# Mutating a minibinder against an ArnR1-like winged helix-turn-helix protein

Target, from a Spirosoma ArnR1-like winged helix-turn-helix domain-containing protein: MIITFAQYSILMATQRCATFSQVEQQTSFDRMMIDYYIMGLLNIGLLKASDENANETTCYELTDLGENYIDDYERANPDLIIKRFVS

Starting binder, 75 residues: LNYEVFSEVDKAIKRVVREAKREGETDSKKVLRKAKKEVLKLIKKKYLPIFVQLIIAIFDANGFEVDILRDVLNN

The site combined helical target residues F5, A6, M32, M33, Y36 and Y37 with loop residues including T4, S28 to D30, N77, D79 and L80. Binder helix 3 laid mostly nonpolar side chains across target F5, F29 and M33. Binder helix 1 supplied aromatic rings near target Y36 and Y37, along with polar contacts from D10 and R18.

All structures and mutation effects came from a model's predictions, not from measurements. Each round mutated the running best, initially the starting binder.

## Round 1: E65N+R70E

Binder E65, in a loop, and R70, in helix 4, had no steady contact with the target. The binder bearing E65N+R70E outperformed the starting design in the prediction and became the running best. Neither new residue engaged the target, and binder L1 lost a backbone hydrogen bond to target Y36, so the contacts did not explain the gain.

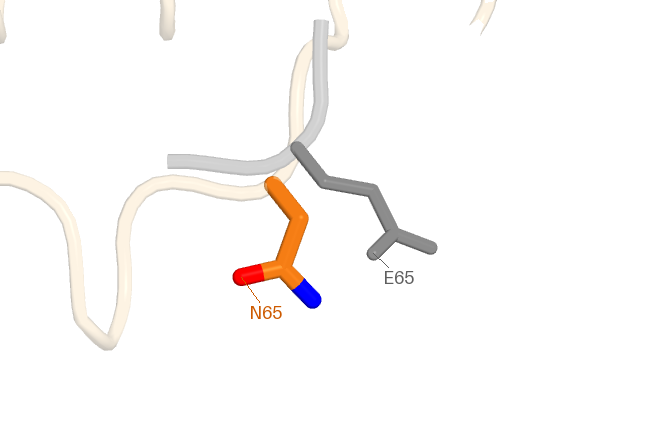
Binder E65N, with no target residue near enough to draw; close-ups show old side chains in gray, new ones in orange and target residues in blue. Only one of the repeated predictions is pictured each time, with dashes for its possible hydrogen bonds; only those that persist from model to model count as bonds in the text.

## Round 2: I50N

Binder I50, in helix 3, rested against target D30 and M32. When I50N was introduced, predicted binding declined sharply, and the model could no longer place the binder confidently. Asparagine is close to isoleucine in size but polar, which suggested that this position needed a nonpolar surface.

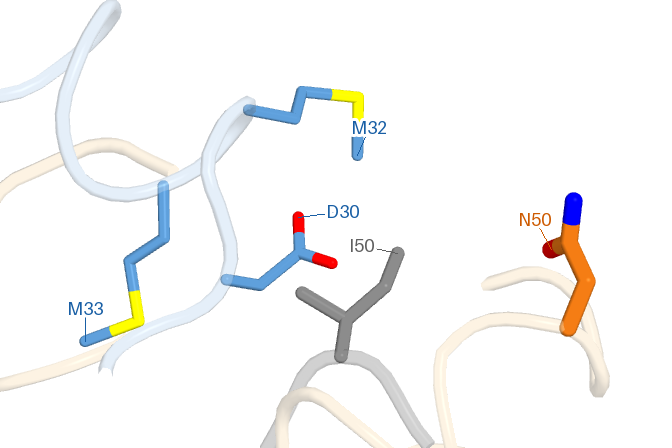
I50N, overlaid on the earlier pose, with target D30, M32 and M33.

## Round 3: N2W+L54M+A57W

In binder helix 3, L54 nestled among target F5, A6, F29 and M33, and A57 touched target F5. Binder loop residue N2 had no steady partner. The variant was expected to bind far more weakly than the running best. No reliable complex emerged. Tryptophan may have crowded position 57, but its effect was not isolated.

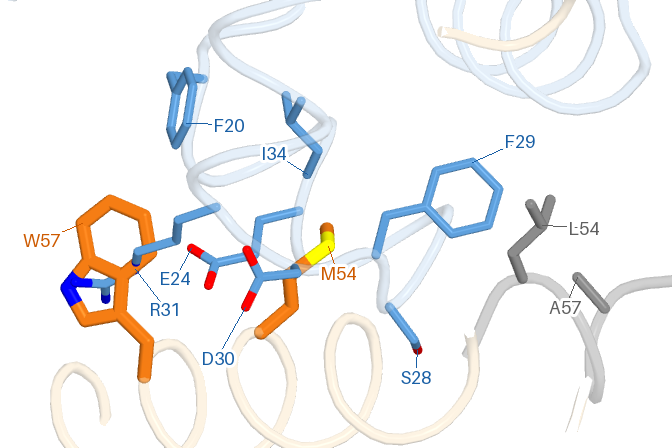
L54M+A57W, overlaid on the earlier pose, with target residues including S28, F29 and D30.

## Round 4: L54Y

Here binder L54 changed alone, in its place among target F5, A6, F29 and M33. With L54Y, the binder was predicted to hold the target much more loosely. Its placement was uncertain. Tyrosine's rigid ring and hydroxyl probably suited this nonpolar patch less well than leucine's compact, branched shape.

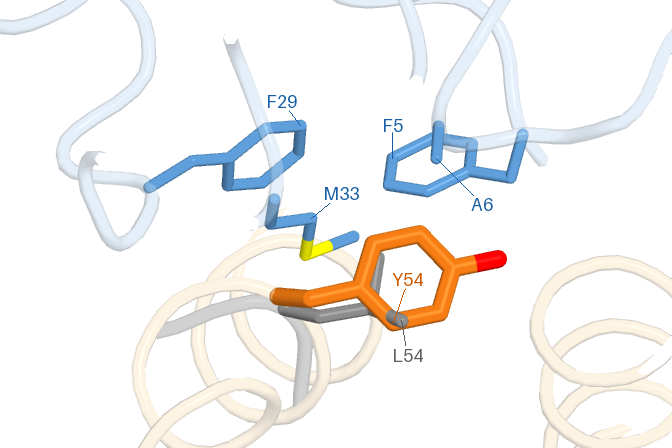
L54Y with target F5, A6, F29 and M33.

## Round 5: S7L

Binder S7, in helix 1, only grazed target T4 and Y37. In silico, the S7L variant's affinity declined steeply relative to the running best. No dependable contacts could be read, but leucine may simply have been too large. A residue with little contact can still occupy a tight space.

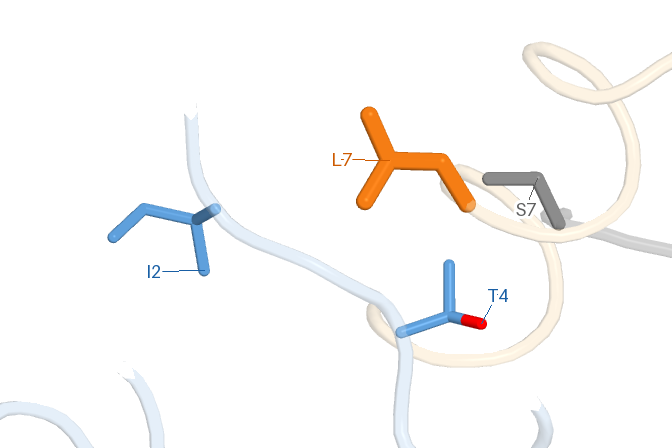
S7L with target I2 and T4.

## Round 6: Q53F+L54W

Binder Q53 lay against target loop residues S28 and F29, beside binder L54 in its nonpolar patch. The binder bearing Q53F+L54W was computed to underperform the running best by a wide margin. It found no convincing position on the target. Adjacent bulky rings may have overfilled the site, consistent with L54Y.

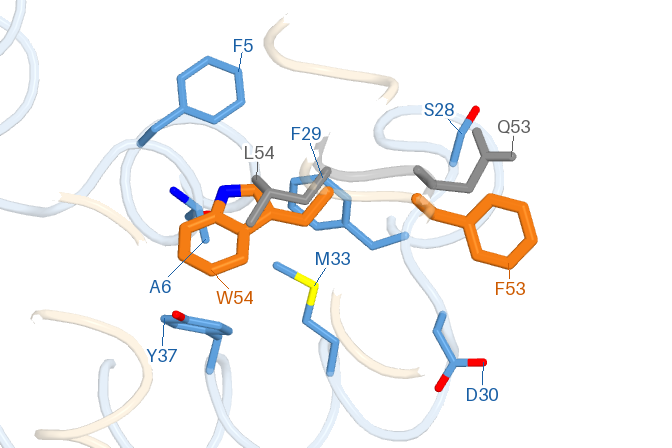
Q53F+L54W with target residues including F5, S28, F29 and M33.

## Round 7: N2F+Q53L+L54R

The same helix 3 pair, both touching target F29, changed alongside the binder's unengaged N2. With these mutations introduced, modelled binding fell drastically. The docking was unreliable. One plausible cause was the cost of stripping water from a charged arginine to bury it among nonpolar residues.

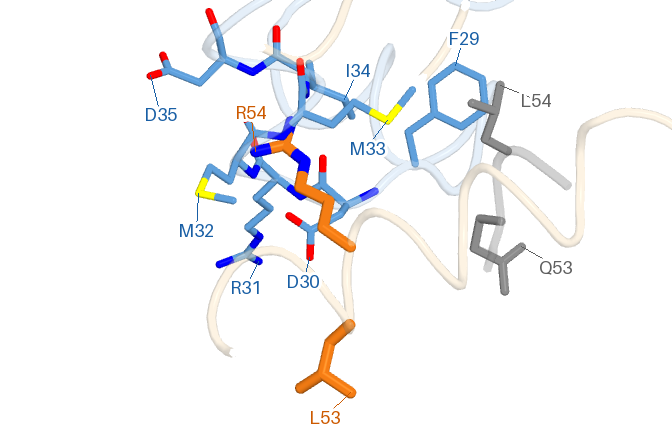
Q53L+L54R, overlaid on the earlier pose, with target F29 through D35.

## Round 8: L1K+R18Q+L54Q

Binder L1, in a loop, brushed target M32 and Y36. Binder R18, in helix 1, hydrogen-bonded to target N77 and formed a salt bridge with target D79, while binder L54 filled its usual patch. The predicted binding of this variant was far weaker than that of the running best. Its geometry remained unresolved. Glutamine offers neither arginine's charge nor leucine's oily surface, so either loss could have mattered.

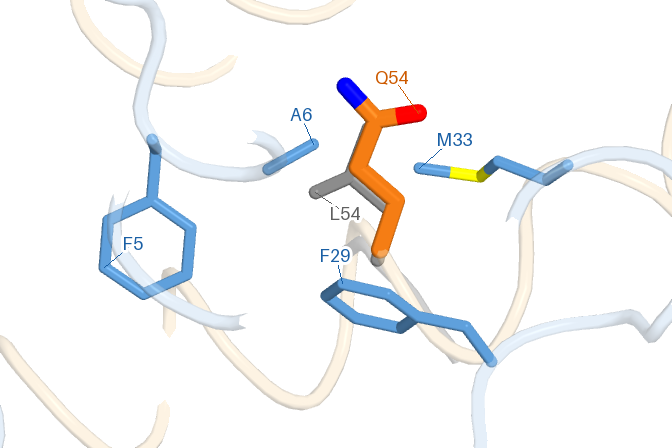
L54Q, overlaid on the earlier pose, with target F5, A6, F29 and M33.

## Round 9: D10L+L54S

Binder D10, in helix 1, touched target T4 and F5 and hydrogen-bonded to the backbone of target F5 and A6, both also contacted by binder L54. With D10L+L54S, the computed grip on the target was much looser. No trustworthy arrangement appeared. Leucine's side chain cannot hydrogen-bond and serine fills little space, so both mutations were suspects.

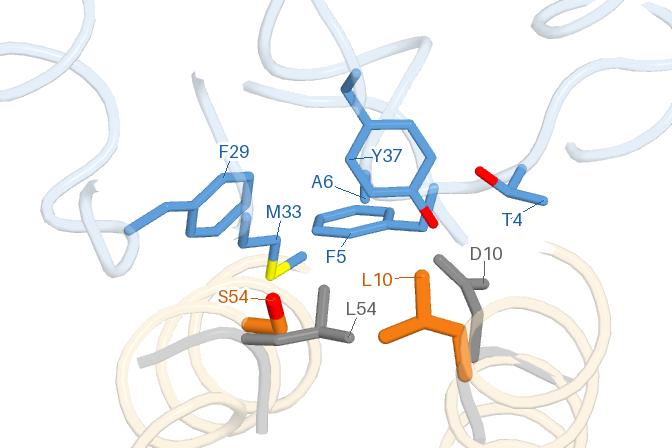
D10L+L54S, overlaid on the earlier pose, with target residues including T4, F5, A6 and F29.

## Round 10: F6I+I50Q

Binder F6, in helix 1, leaned on target Y36 and Y37, and binder I50 on target D30 and M32. In silico, affinity dropped far below that of the running best. The model settled on no clear interface. A polar residue at position 50 echoed I50N, although losing the aromatic ring may also have hurt.

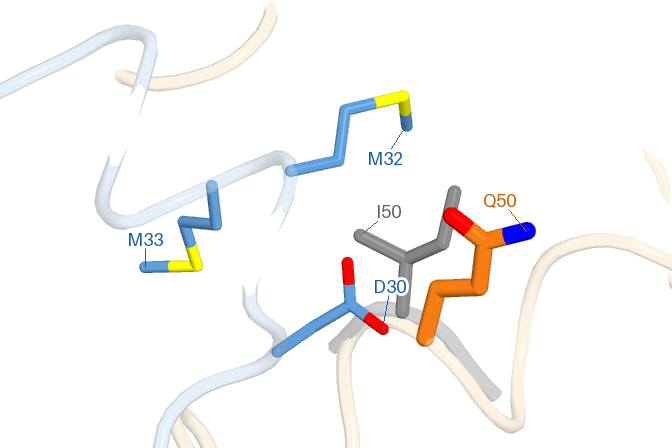
I50Q, overlaid on the earlier pose, with target D30, M32 and M33.

## Round 11: S7I+Q53W+L54W

Binder S7 skimmed target T4 and Y37, while binder Q53 and L54 shared target F29. The binder bearing all three mutations greatly underperformed the running best in the model. It could not be docked with confidence. Every replacement added bulk, making crowding a reasonable guess.

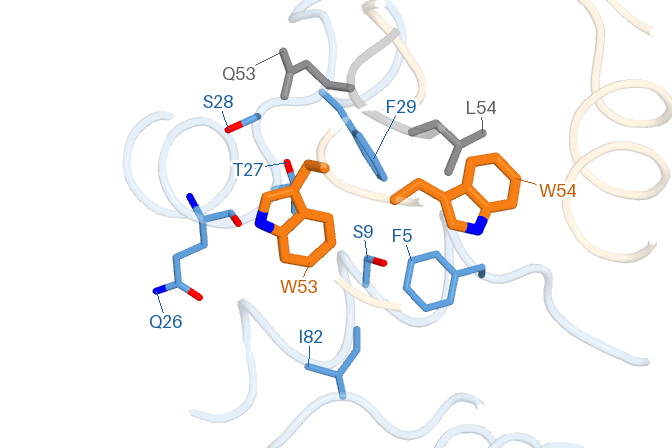
Q53W+L54W with target residues including F5, S28 and F29.

## Round 12: F6M+R18Q+A57G

Binder F6 met target Y36 and Y37, binder R18 paired with target N77 and D79, and binder A57 touched target F5. When all three changed, predicted binding declined heavily. The new contacts were uncertain. Losing a ring, losing a charge or loosening helix 3 with glycine could each have contributed.

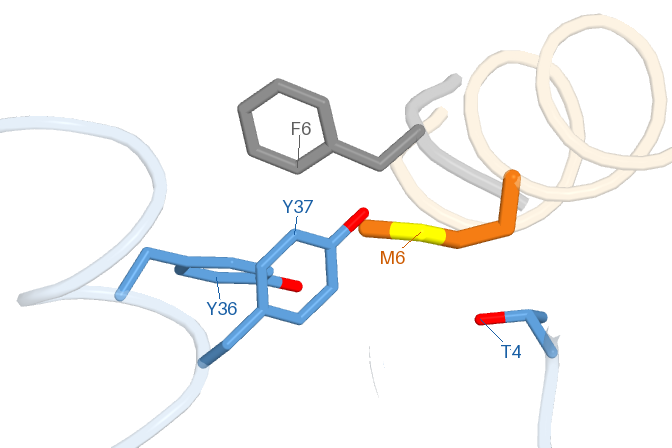
F6M with target T4, Y36 and Y37.

## Round 13: D10Q+R18I+I50K

Binder D10 bonded to the target backbone, binder R18 to target N77 and D79, and binder I50 covered target D30 and M32. This variant was expected to show much weaker binding than the running best. No credible binding mode emerged. Lysine might in principle pair with target D30, but any such benefit was apparently outweighed.

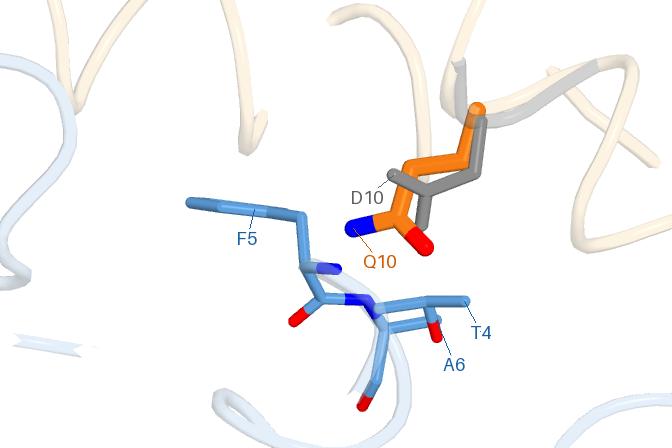
D10Q, overlaid on the earlier pose, with target T4, F5 and A6.

## Round 14: L32A

Binder L32 sat in helix 2, without a steady target contact. With L32A, the binder was predicted to hold the target far more tightly, and the mutation joined E65N+R70E in the running best. Alanine made no steady contact either, leaving the gain unexplained by the interface. It may have altered how the binder's own helices fitted together.

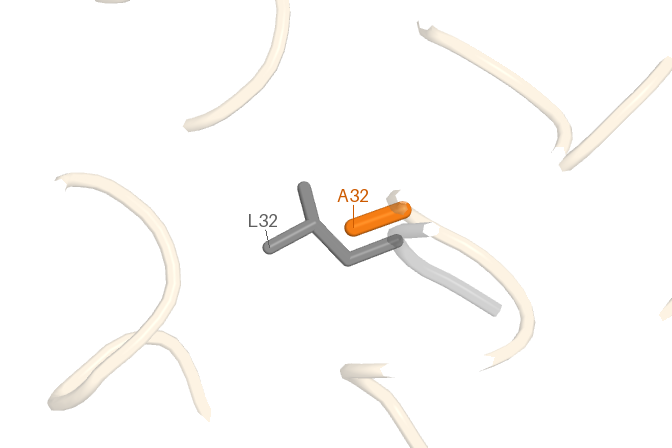
Binder L32A, with no target residue near enough to draw.

## Round 15: D10E+K14V+N62A

Binder D10 held the backbone of target F5 and A6, while binder K14 (helix 1) and N62 (helix 3) both touched target L80. In silico, affinity improved over the running best, and all three mutations were carried forward.

Binder E10 preserved aspartate's packing and hydrogen bonds, presumably because it retained the carboxylate. Binder V14 still met target L80, and A62 only brushed target D79 and L80. Elsewhere, binder Y3 gained target M32 but lost its packing against target Y37 and a backbone hydrogen bond to target Y36, and binder I50 lost target M32. No single mutation could be credited.

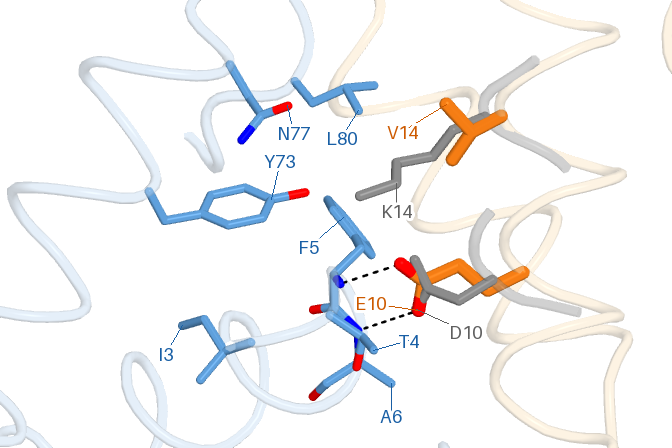
D10E+K14V with target residues including T4, F5, A6 and L80.

## Round 16: Y3F+V14K+A61T

In binder helix 1, Y3 touched target M32 and Y36, and V14 touched target L80. In helix 3, A61 met target F5 and L80. The binder bearing Y3F+V14K+A61T was predicted to outperform the running best and replaced it.

Binder F3 kept target Y36, the restored K14 kept target L80, and binder I50 regained target M32. Binder T61 retained alanine's partners and also reached target I81 and I82. That wider contact with the loop may have helped, though it was never tested alone.

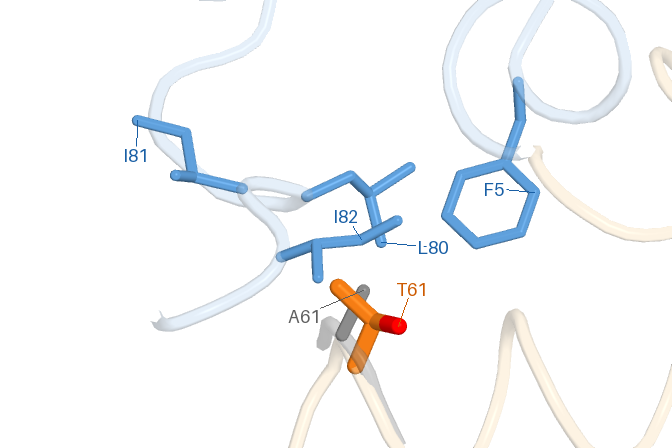
A61T with target F5, L80, I81 and I82.

## Round 17: R18P+L54F+I58T

Binder R18 still engaged target N77 and D79, while L54 and I58, in binder helix 3, both pressed on target F5. Once these mutations were introduced, computed binding declined severely. The complex was too uncertain to interpret. Proline can disrupt a helix, and the other two changes may have spoiled the fit around target F5.

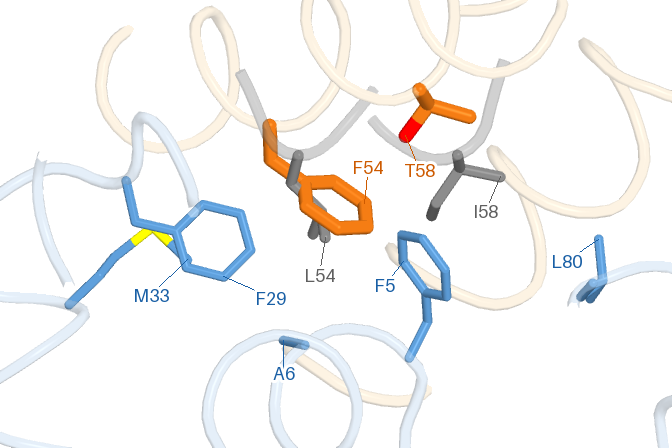
L54F+I58T with target F5, A6, F29, M33 and L80.

## Round 18: S7H+R18T+T61K

Binder S7 lightly touched target T4 and Y37, binder R18 bonded to target N77 and D79, and binder T61 contacted target F5 and L80 to I82. The variant was expected to bind far more weakly than the running best. It had no reliable placement. Possible causes were bulk at position 7, a missing salt bridge and a charge among nonpolar residues at position 61.

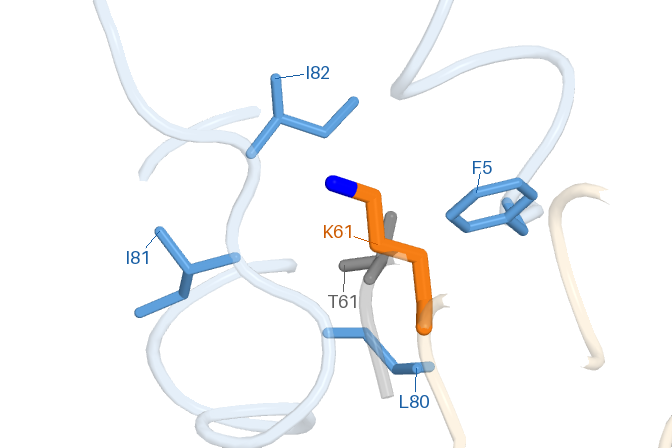
T61K with target F5, L80, I81 and I82.

## The resulting design and the target's preferences

The best design overall came from round 16: LNFEVFSEVEKAIKRVVREAKREGETDSKKVARKAKKEVLKLIKKKYLPIFVQLIIAIFDTAGFNVDILEDVLNN

It carried Y3F+D10E+L32A+A61T+N62A+E65N+R70E. Its predicted binding was far better than the starting binder's, and its interface was modelled with confidence.

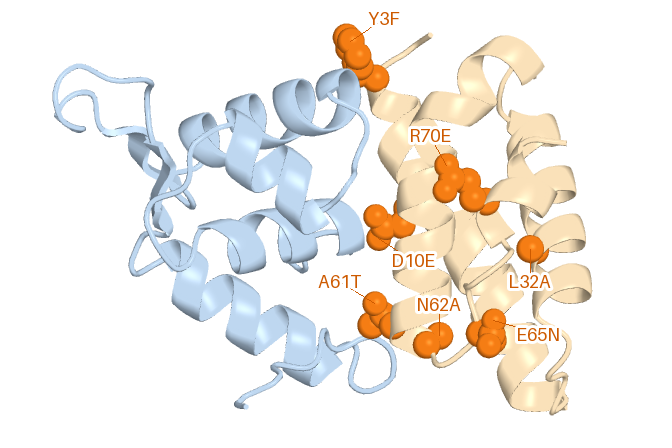
The whole final complex, with the target in pale blue, the binder in pale orange and side chains that differ from the start as orange spheres.

The predictions favored a largely nonpolar face on binder helix 3. Leucine at 54 fitted among target F5, A6, F29 and M33, and every variant replacing it fared far worse, although only L54Y was tested alone. Around it, binder I50 and F51 covered target M32 and M33, Q53 met target S28 and F29, and A57 and I58 touched target F5. A small, uncharged residue suited binder position 61, where threonine reached target L80 to I82.

On binder helix 1, the favored designs had aromatic rings at 3 and 6 against target Y36, a small serine at 7, and a carboxylate at 10 for the backbone of target F5 and A6. Lysine or valine at 14 met target L80, and arginine at 18 paired with target N77 and D79, though its contribution was never isolated.

The predictions argued against bulk at binder position 7, polar residues at 50, and rings or polar groups at 54. They also rewarded changes outside the interface, most clearly alanine at binder position 32.